Researcher: The target is a DUF3858 domain-containing protein from Flavobacterium, possibly just one domain of it: MLFFLNEKNPFKQEKREYPVDFGFPFAKRYAITITLPDNFEVENLPKSLGLIMEDNLGVFKFDVAVVDKKIQLSMIHQINEAIFPVDKYEMLKEYYKTMIAKQTEKIVLKRI

The starting design is a 63-residue minibinder: MARPRFPILTERGELSFEVVLRPDAEGPDQEVRVISAEGYSPEEAERLKNAFKIEASEEEERQ

Computed backbone of the complex, before any changes:
């Protein structure tokens, strides 16, 4: 897991009677570079992922690659509305579930 | 708090590092900490933390 933000899905309720209120729209961006020592190489990286909610209400983008012994990761988590009505709750819950699951994936290295 | 964390799996075990951004006003812009180390002594984990040069940045925008 290379982030972050919500280690657990905050949307545990199966159904809600009230809207979700973020207070404001927001964007969170992270960039991470890991420079490997000469005696390690990447065995496995998480796959990159792009996820867009209906009507562009939220965007999650996770990019990871290795270039010249550097693992480069970037992540964007963007919520484009302050208030999500009750009929959008299931979509929002699924968005967070997917985002959090991606963040639990591991980098696998091996020693050369 | 949002702090980048890295579970790194190797043939010997698993290391987890955490990056704390801007820990001191007068110090470096980030600090890397070992959170857990399975299969590694604390001394080995500290040396690997220093050998893996980890740089992170975070930006948050509210509208």
């Amino acid at each position: 897991m290379l982030f972050f933000l919500n280690e657990k899905n905050p949307f545990k309720q199966e159904k809600r009677e009230y809207p979700v209120d973020f207070g404001f729209p927001f964007a969170k961006r992270y960039a991470i570079t890991i420079t490997l020592p000469d005696n390690f190489e990447v065995e496995n990286l998480p796959k990159s992922l792009g996820l867009i909610m209906e009507d562009n209400l939220g965007v999650f983008k996770f990019d990871v690659a290795v270039v010249d012994k550097k693992i480069q990761l970037s992540m964007i988590h963007q919520i484009n509305e302050a208030i999500f009505p009750v009929d959008k709750y299931e979509m929002l819950k699924e968005y967070y579930k997917t985002m959090i699951a991606k963040q639990t994936e591991k980098i696998v290295l091996k020693r050369i | 708090m949002a702090r980048p964390r890295f579970p790194i799996l190797t043939e010997r075990g698993e290391l987890s590092f955490e990056v704390v951004l801007r820990p001191d006003a007068e110090g470096p812009d980030q600090e890397v900490r070992v959170i857990s180390a399975e299969g590694y002594s604390p001394e080995e984990a500290e040396r690997l933390k220093n050998a893996f040069k980890i740089e992170a940045s975070e930006e948050e925008e509210r509208q």

How does it sit?

Modeller: All structures and outcomes here are computed, with each effect judged from a predicted interface and none measured. Binder residues 53 to 63 pair, backbone to backbone, with the target between Thr35 and Pro25, while binder Leu9 bonds to target Ile107 and Leu109. Binder Phe6, Ile8, Leu48, Phe52 and Ile54 cover a hydrophobic patch that includes target Ile32, Ile34, Phe40 and Leu109. This design is our initial template.

Researcher: What about isoleucine in place of the binder's Arg5, with leucine in place of Glu14?

Modeller: Arg5 only grazes the target's N-terminus, while Glu14 forms a salt bridge with target Lys106. Predicted affinity is lower. Ile5 adds packing and a backbone bond at target Leu2, but Leu14 meets the lysine without pairing its charge, a possible cost.

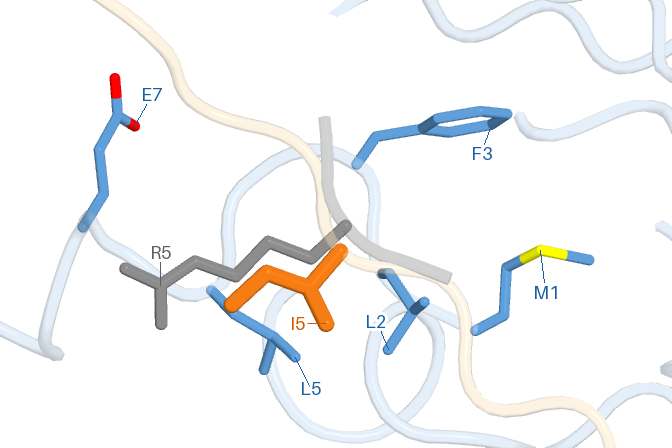
Isoleucine (orange) in place of Arg5 (gray), with target Met1, Leu2, Phe3 and Leu5 (blue). The close-ups each come from a single predicted structure, whose polar contacts are dashed; a bond that most other predictions lack is treated as absent in the text.

Researcher: And glutamate in place of Arg5, with glycine in place of Glu14?

Modeller: The same light contact and salt bridge are at stake. Predicted binding is weaker. Glu5 just brushes target Gln103, and Gly14 makes no lasting contact. Both candidates remove a polar partner for target Lys106, though position 5 may also contribute.

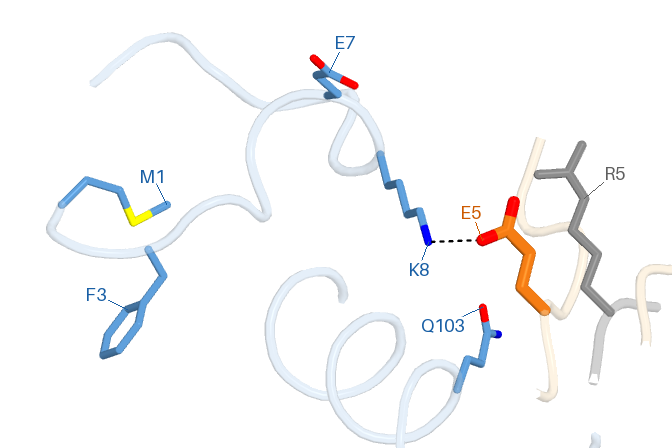
Glutamate in place of Arg5, with target Met1, Phe3, Glu7 and Gln103.

Researcher: Lysine in place of Arg62, and isoleucine in place of Gln63?

Modeller: Arg62 rests on target Phe24, and Gln63 packs against and backbone-bonds to target Pro25. Predicted affinity is about the same. Those contacts persist, and Ile63's added reach to target Phe26 and Gln78 brings no evident benefit.

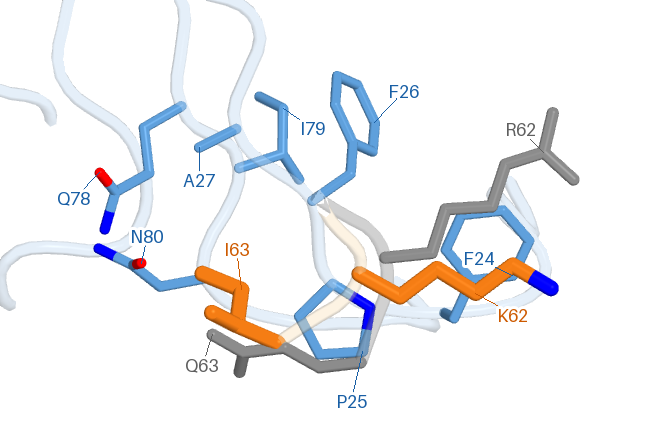
Lysine in place of Arg62 and isoleucine in place of Gln63, with target Phe24, Pro25, Phe26 and Gln78.

Researcher: Suppose lysine in place of Arg62 comes with serine in place of Ala51.

Modeller: Ala51 touches target Pro37, and Arg62 target Phe24. Predicted binding hardly changes. Both replacements are conservative and keep those partners, although binder Phe6 loses target Ile32 and binder Phe52 loses target Phe40.

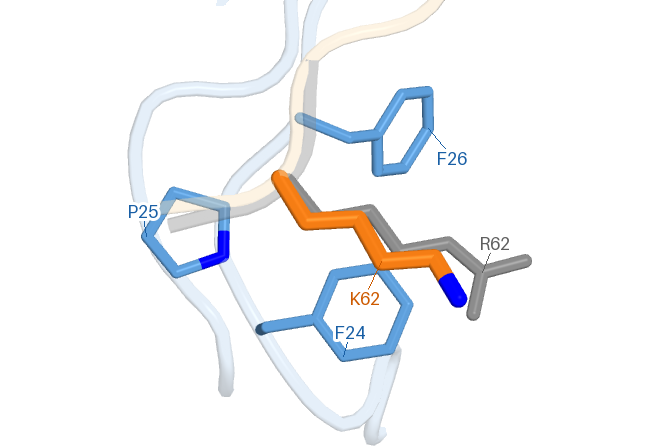
Lysine in place of Arg62, with target Phe24, Pro25 and Phe26.

Researcher: How about tyrosine in place of Arg5 and arginine in place of Glu59?

Modeller: Arg5 skims the target, and Glu59 backbone-bonds to target Arg29. There is no appreciable predicted gain or loss. Tyr5 finds no stable partner. Arg59 brings like charges together but keeps the backbone bond, which probably matters more here.

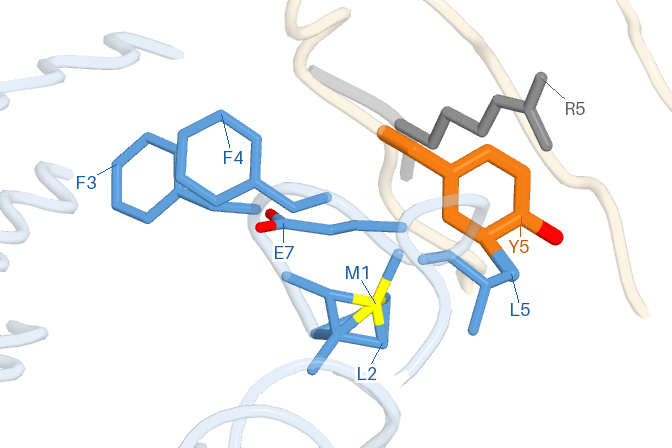
Tyrosine in place of Arg5, with target Met1, Leu2 and Phe3.

Researcher: Glycine in place of Glu11, with tyrosine in place of Phe52?

Modeller: Glu11 lightly touches target Leu109 and Arg111. Phe52 nestles against target Leu36, Pro37, Phe40 and Leu109. The predicted loss is large, and the binder cannot be placed reliably. A hydroxyl may suit that greasy site poorly, or glycine may loosen the loop.

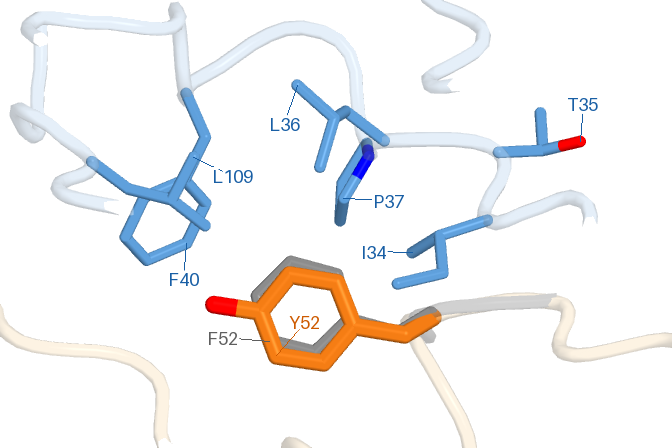
Tyrosine in place of Phe52, with target Leu36, Pro37, Phe40 and Leu109.

Researcher: What happens with asparagine in place of Pro7 and lysine in place of Glu55?

Modeller: Pro7 leans on target Lys106, and Glu55 backbone-bonds to target Thr33. The pair is predicted to stabilize the complex, so this candidate becomes the template. Existing contacts remain, and new backbone bonds join Asn7 to target Ile107 and binder Phe52 to target Thr35. Asparagine has the backbone NH that proline lacks, which plausibly extends the strand pairing, though Lys55 may share the credit.

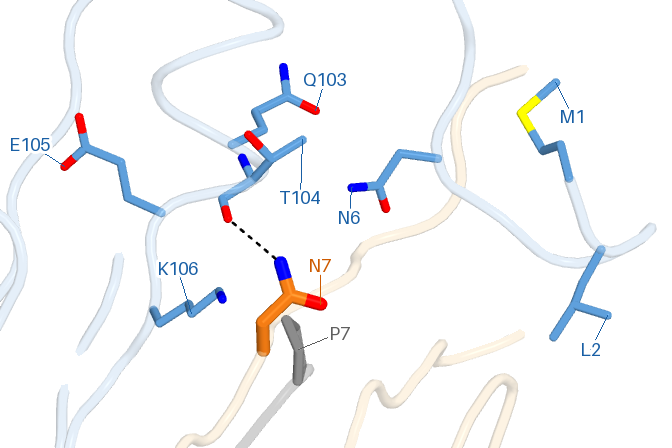
Asparagine in place of Pro7, with target Gln103, Thr104, Glu105 and Lys106.

Researcher: Tyrosine in place of Ile54, and valine in place of Ala56?

Modeller: Ile54 packs against target Ile34, while Ala56 scarcely reaches target Ala31 and Ile32. Predicted binding is weaker. Tyr54 keeps its partner and Val56 meets target Ile32, but binder Phe52 loses its backbone bond. Extra bulk may disturb the strand pairing.

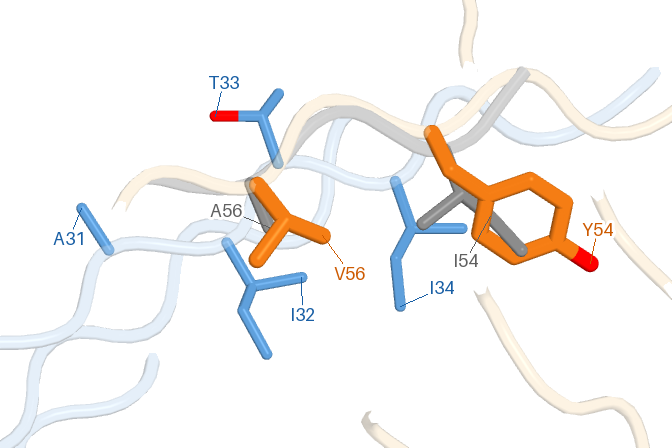
Tyrosine in place of Ile54 and valine in place of Ala56, with target Ala31, Ile32 and Ile34.

Researcher: Alanine in place of Met1, with glutamine in place of Glu14?

Modeller: Binder Met1 has no consistent contact, and Glu14 pairs with target Lys106. Predicted affinity holds level. Ala1 is likewise unengaged, while Gln14 hydrogen-bonds to the lysine, suggesting that a neutral polar partner can suffice.

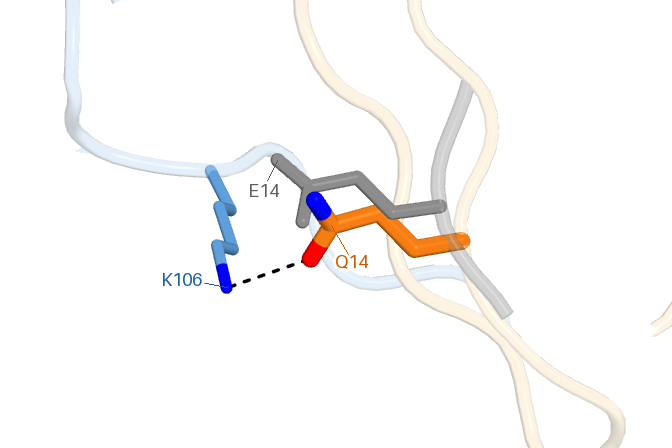
Glutamine in place of Glu14, with target Lys106.

Researcher: What of aspartate in place of Leu9 and tyrosine in place of Phe52?

Modeller: Besides its backbone bonds, Leu9 lies across target Lys106 and Val108. Phe52 covers the patch from target Ile34 to Phe40, plus Leu109. The substitutions are predicted to destabilize the complex. Asp9 adds a salt bridge to target Lys106, but Tyr52 gives up target Ile34 and the bond to Thr35. Tyrosine is again suspect, although aspartate also tends to fit strands poorly.

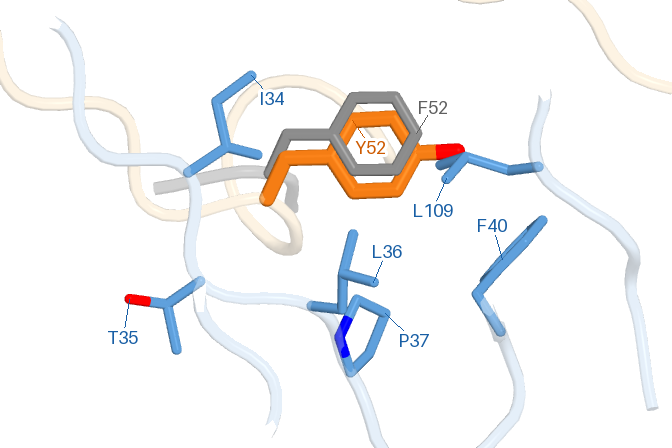
Tyrosine in place of Phe52, with target Ile34, Thr35, Leu36 and Phe40.

Researcher: And methionine in place of Ile54, alone?

Modeller: Ile54 sits against target Ile34. Predicted affinity drops. Met54 still touches it, but binder Phe52 loses its backbone bond and binder Asn7 slips off target Lys106, despite new contacts at the target's N-terminus. Isoleucine's compact, branched shape probably supports this strand better than either methionine or tyrosine.

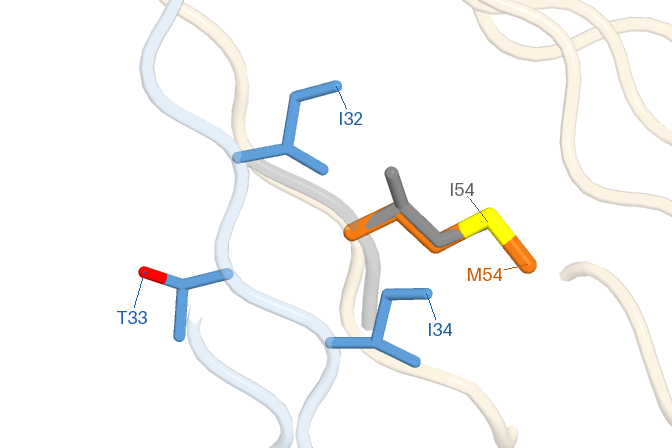
Methionine in place of Ile54, with target Ile32, Thr33 and Ile34.

Researcher: Glutamate in place of Leu9, with leucine in place of Phe52?

Modeller: Leu9 covers target Lys106 and Val108, and Phe52 spans the hydrophobic patch. Predicted binding is stronger, making this the new template. Glu9 retains leucine's contacts, while Leu52 keeps only target Ile34 and the bond to Thr35. The contacts don't explain the gain. Glutamate may complement the nearby lysine, or leucine may fit more easily.

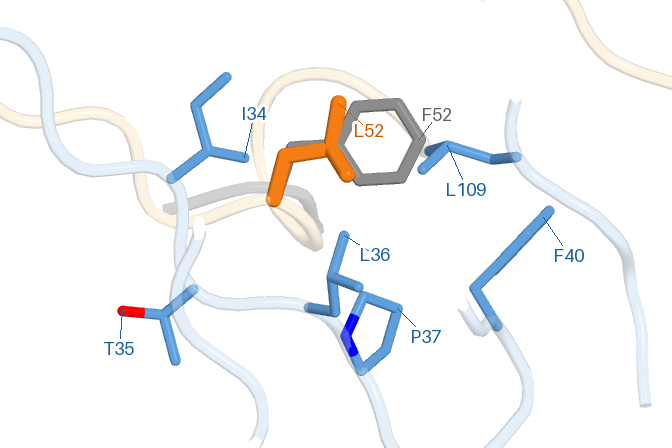
Leucine in place of Phe52, with target Ile34, Thr35, Leu36 and Phe40.

Researcher: Leucine in place of Glu61?

Modeller: In this template, Glu61 backbone-bonds to target Ala27. Predicted affinity is essentially unchanged. Leu61 makes the same bond, so the side chain seems secondary.

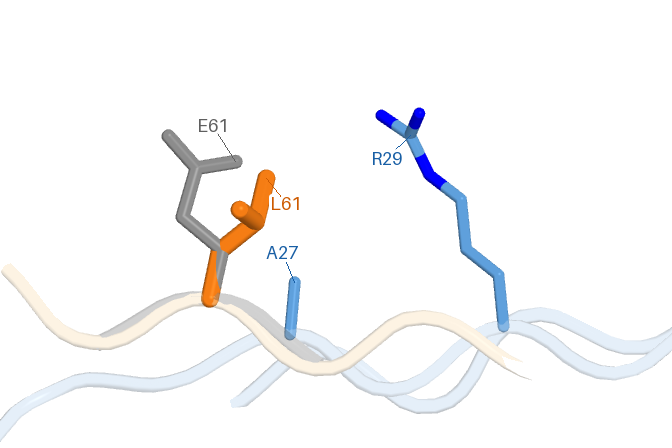
Leucine in place of Glu61, with target Ala27 and Arg29.

Researcher: How do isoleucine in place of Thr10 and leucine in place of Lys53 fare?

Modeller: Thr10 grazes target Phe40 and Leu109, and Lys53 rests on target Thr35. Predicted binding is far weaker. Ile10 packs against both its neighbors, Leu53 backbone-bonds to target Thr35, and other contacts appear. However, binder Glu14 loses target Lys106, and binder Asn7 its bond to target Thr104. The binder may be shifting away from useful polar contacts.

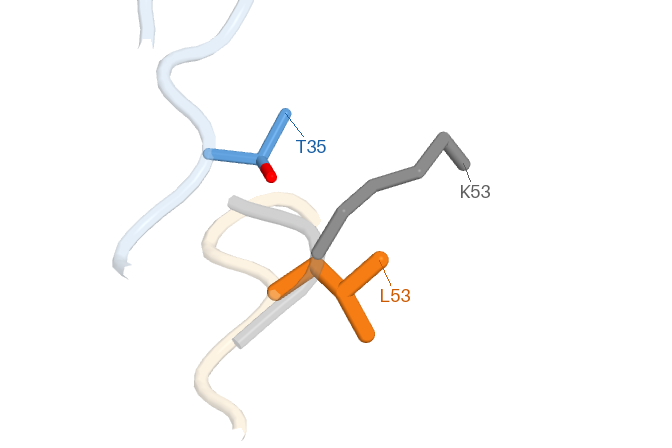
Leucine in place of Lys53, with target Thr35.

Researcher: Tyrosine in place of Glu9, and proline in place of Glu58?

Modeller: Glu9 lies on target Lys106 and Val108, and Glu58 on target Tyr30. Predicted affinity falls sharply. Tyr9 preserves the contacts, but Pro58 leaves target Tyr30, and binder residues 59, 61 and 62 lose their partners. Proline probably disrupts the strand, though its effect isn't isolated.

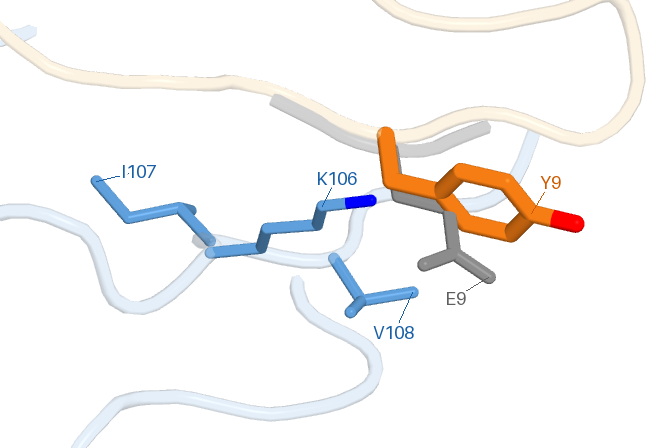
Tyrosine in place of Glu9, with target Lys106, Ile107 and Val108.

Researcher: Methionine in place of Phe6, with tyrosine in place of Ile54?

Modeller: Both original residues touch target Ile34, and Phe6 also touches Ile32. The result is a large predicted loss, with no dependable binding arrangement. Changing both may spoil the fit around target Ile34, but their shares can't be separated.

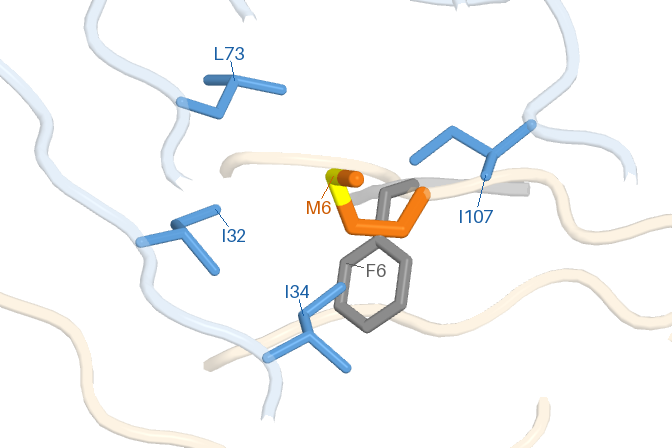
Methionine in place of Phe6, with target Ile32, Ile34, Leu73 and Ile107.

Researcher: Proline in place of Leu21?

Modeller: Leu21 sits in a loop with no sustained target contact. There is a predicted gain, and the candidate becomes the template. Pro21 stays clear too, but binder Met1, Arg5 and Val19 now engage target Tyr30, Gln103 and Ile32, respectively, while Arg5 loses a salt bridge to target Glu7. Proline may stiffen the loop and help position these residues.

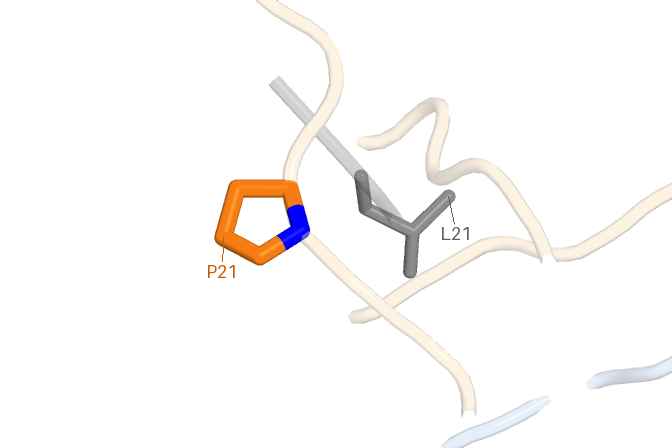
Proline in place of Leu21, with no target residue close enough to draw.

Researcher: Which design is best overall?

Modeller: That template, carrying Asn7, Glu9, Pro21, Leu52 and Lys55. Its predicted binding is far stronger than the starting design's, and its interface is modelled with confidence: MARPRFNIETERGELSFEVVPRPDAEGPDQEVRVISAEGYSPEEAERLKNALKIKASEEEERQ

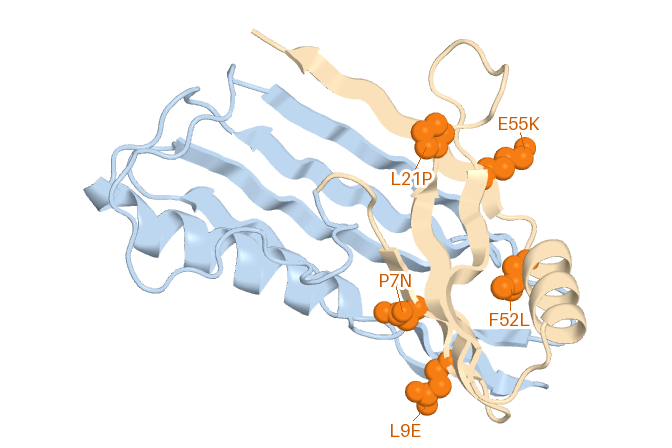
The final complex, with the target pale blue, the binder pale orange and side chains changed from the start as orange spheres.

Researcher: So what does this target want from a binder?

Modeller: The predictions favor backbone pairing along two edges: binder positions 7 and 9 with target Ile107 and Leu109, and positions 52 to 63 with target Thr35 through Pro25. Between them, they favor hydrophobic side chains: Phe6, Leu52 and especially Ile54 around target Ile34, Ile8 on target Leu109, and Leu48 on target Phe40.

Near target Lys106 they favor polar residues: Asn7, Glu9, and glutamate or glutamine at 14. Proline suits the loop at 21, and positions 59 and 61 to 63 tolerate the changes tried.

They argue against methionine at 54 and, from paired substitutions only, against tyrosine at 52 or 54, proline in the pairing strands, and leucine or glycine at 14. Extra contacts alone do not ensure a predicted gain.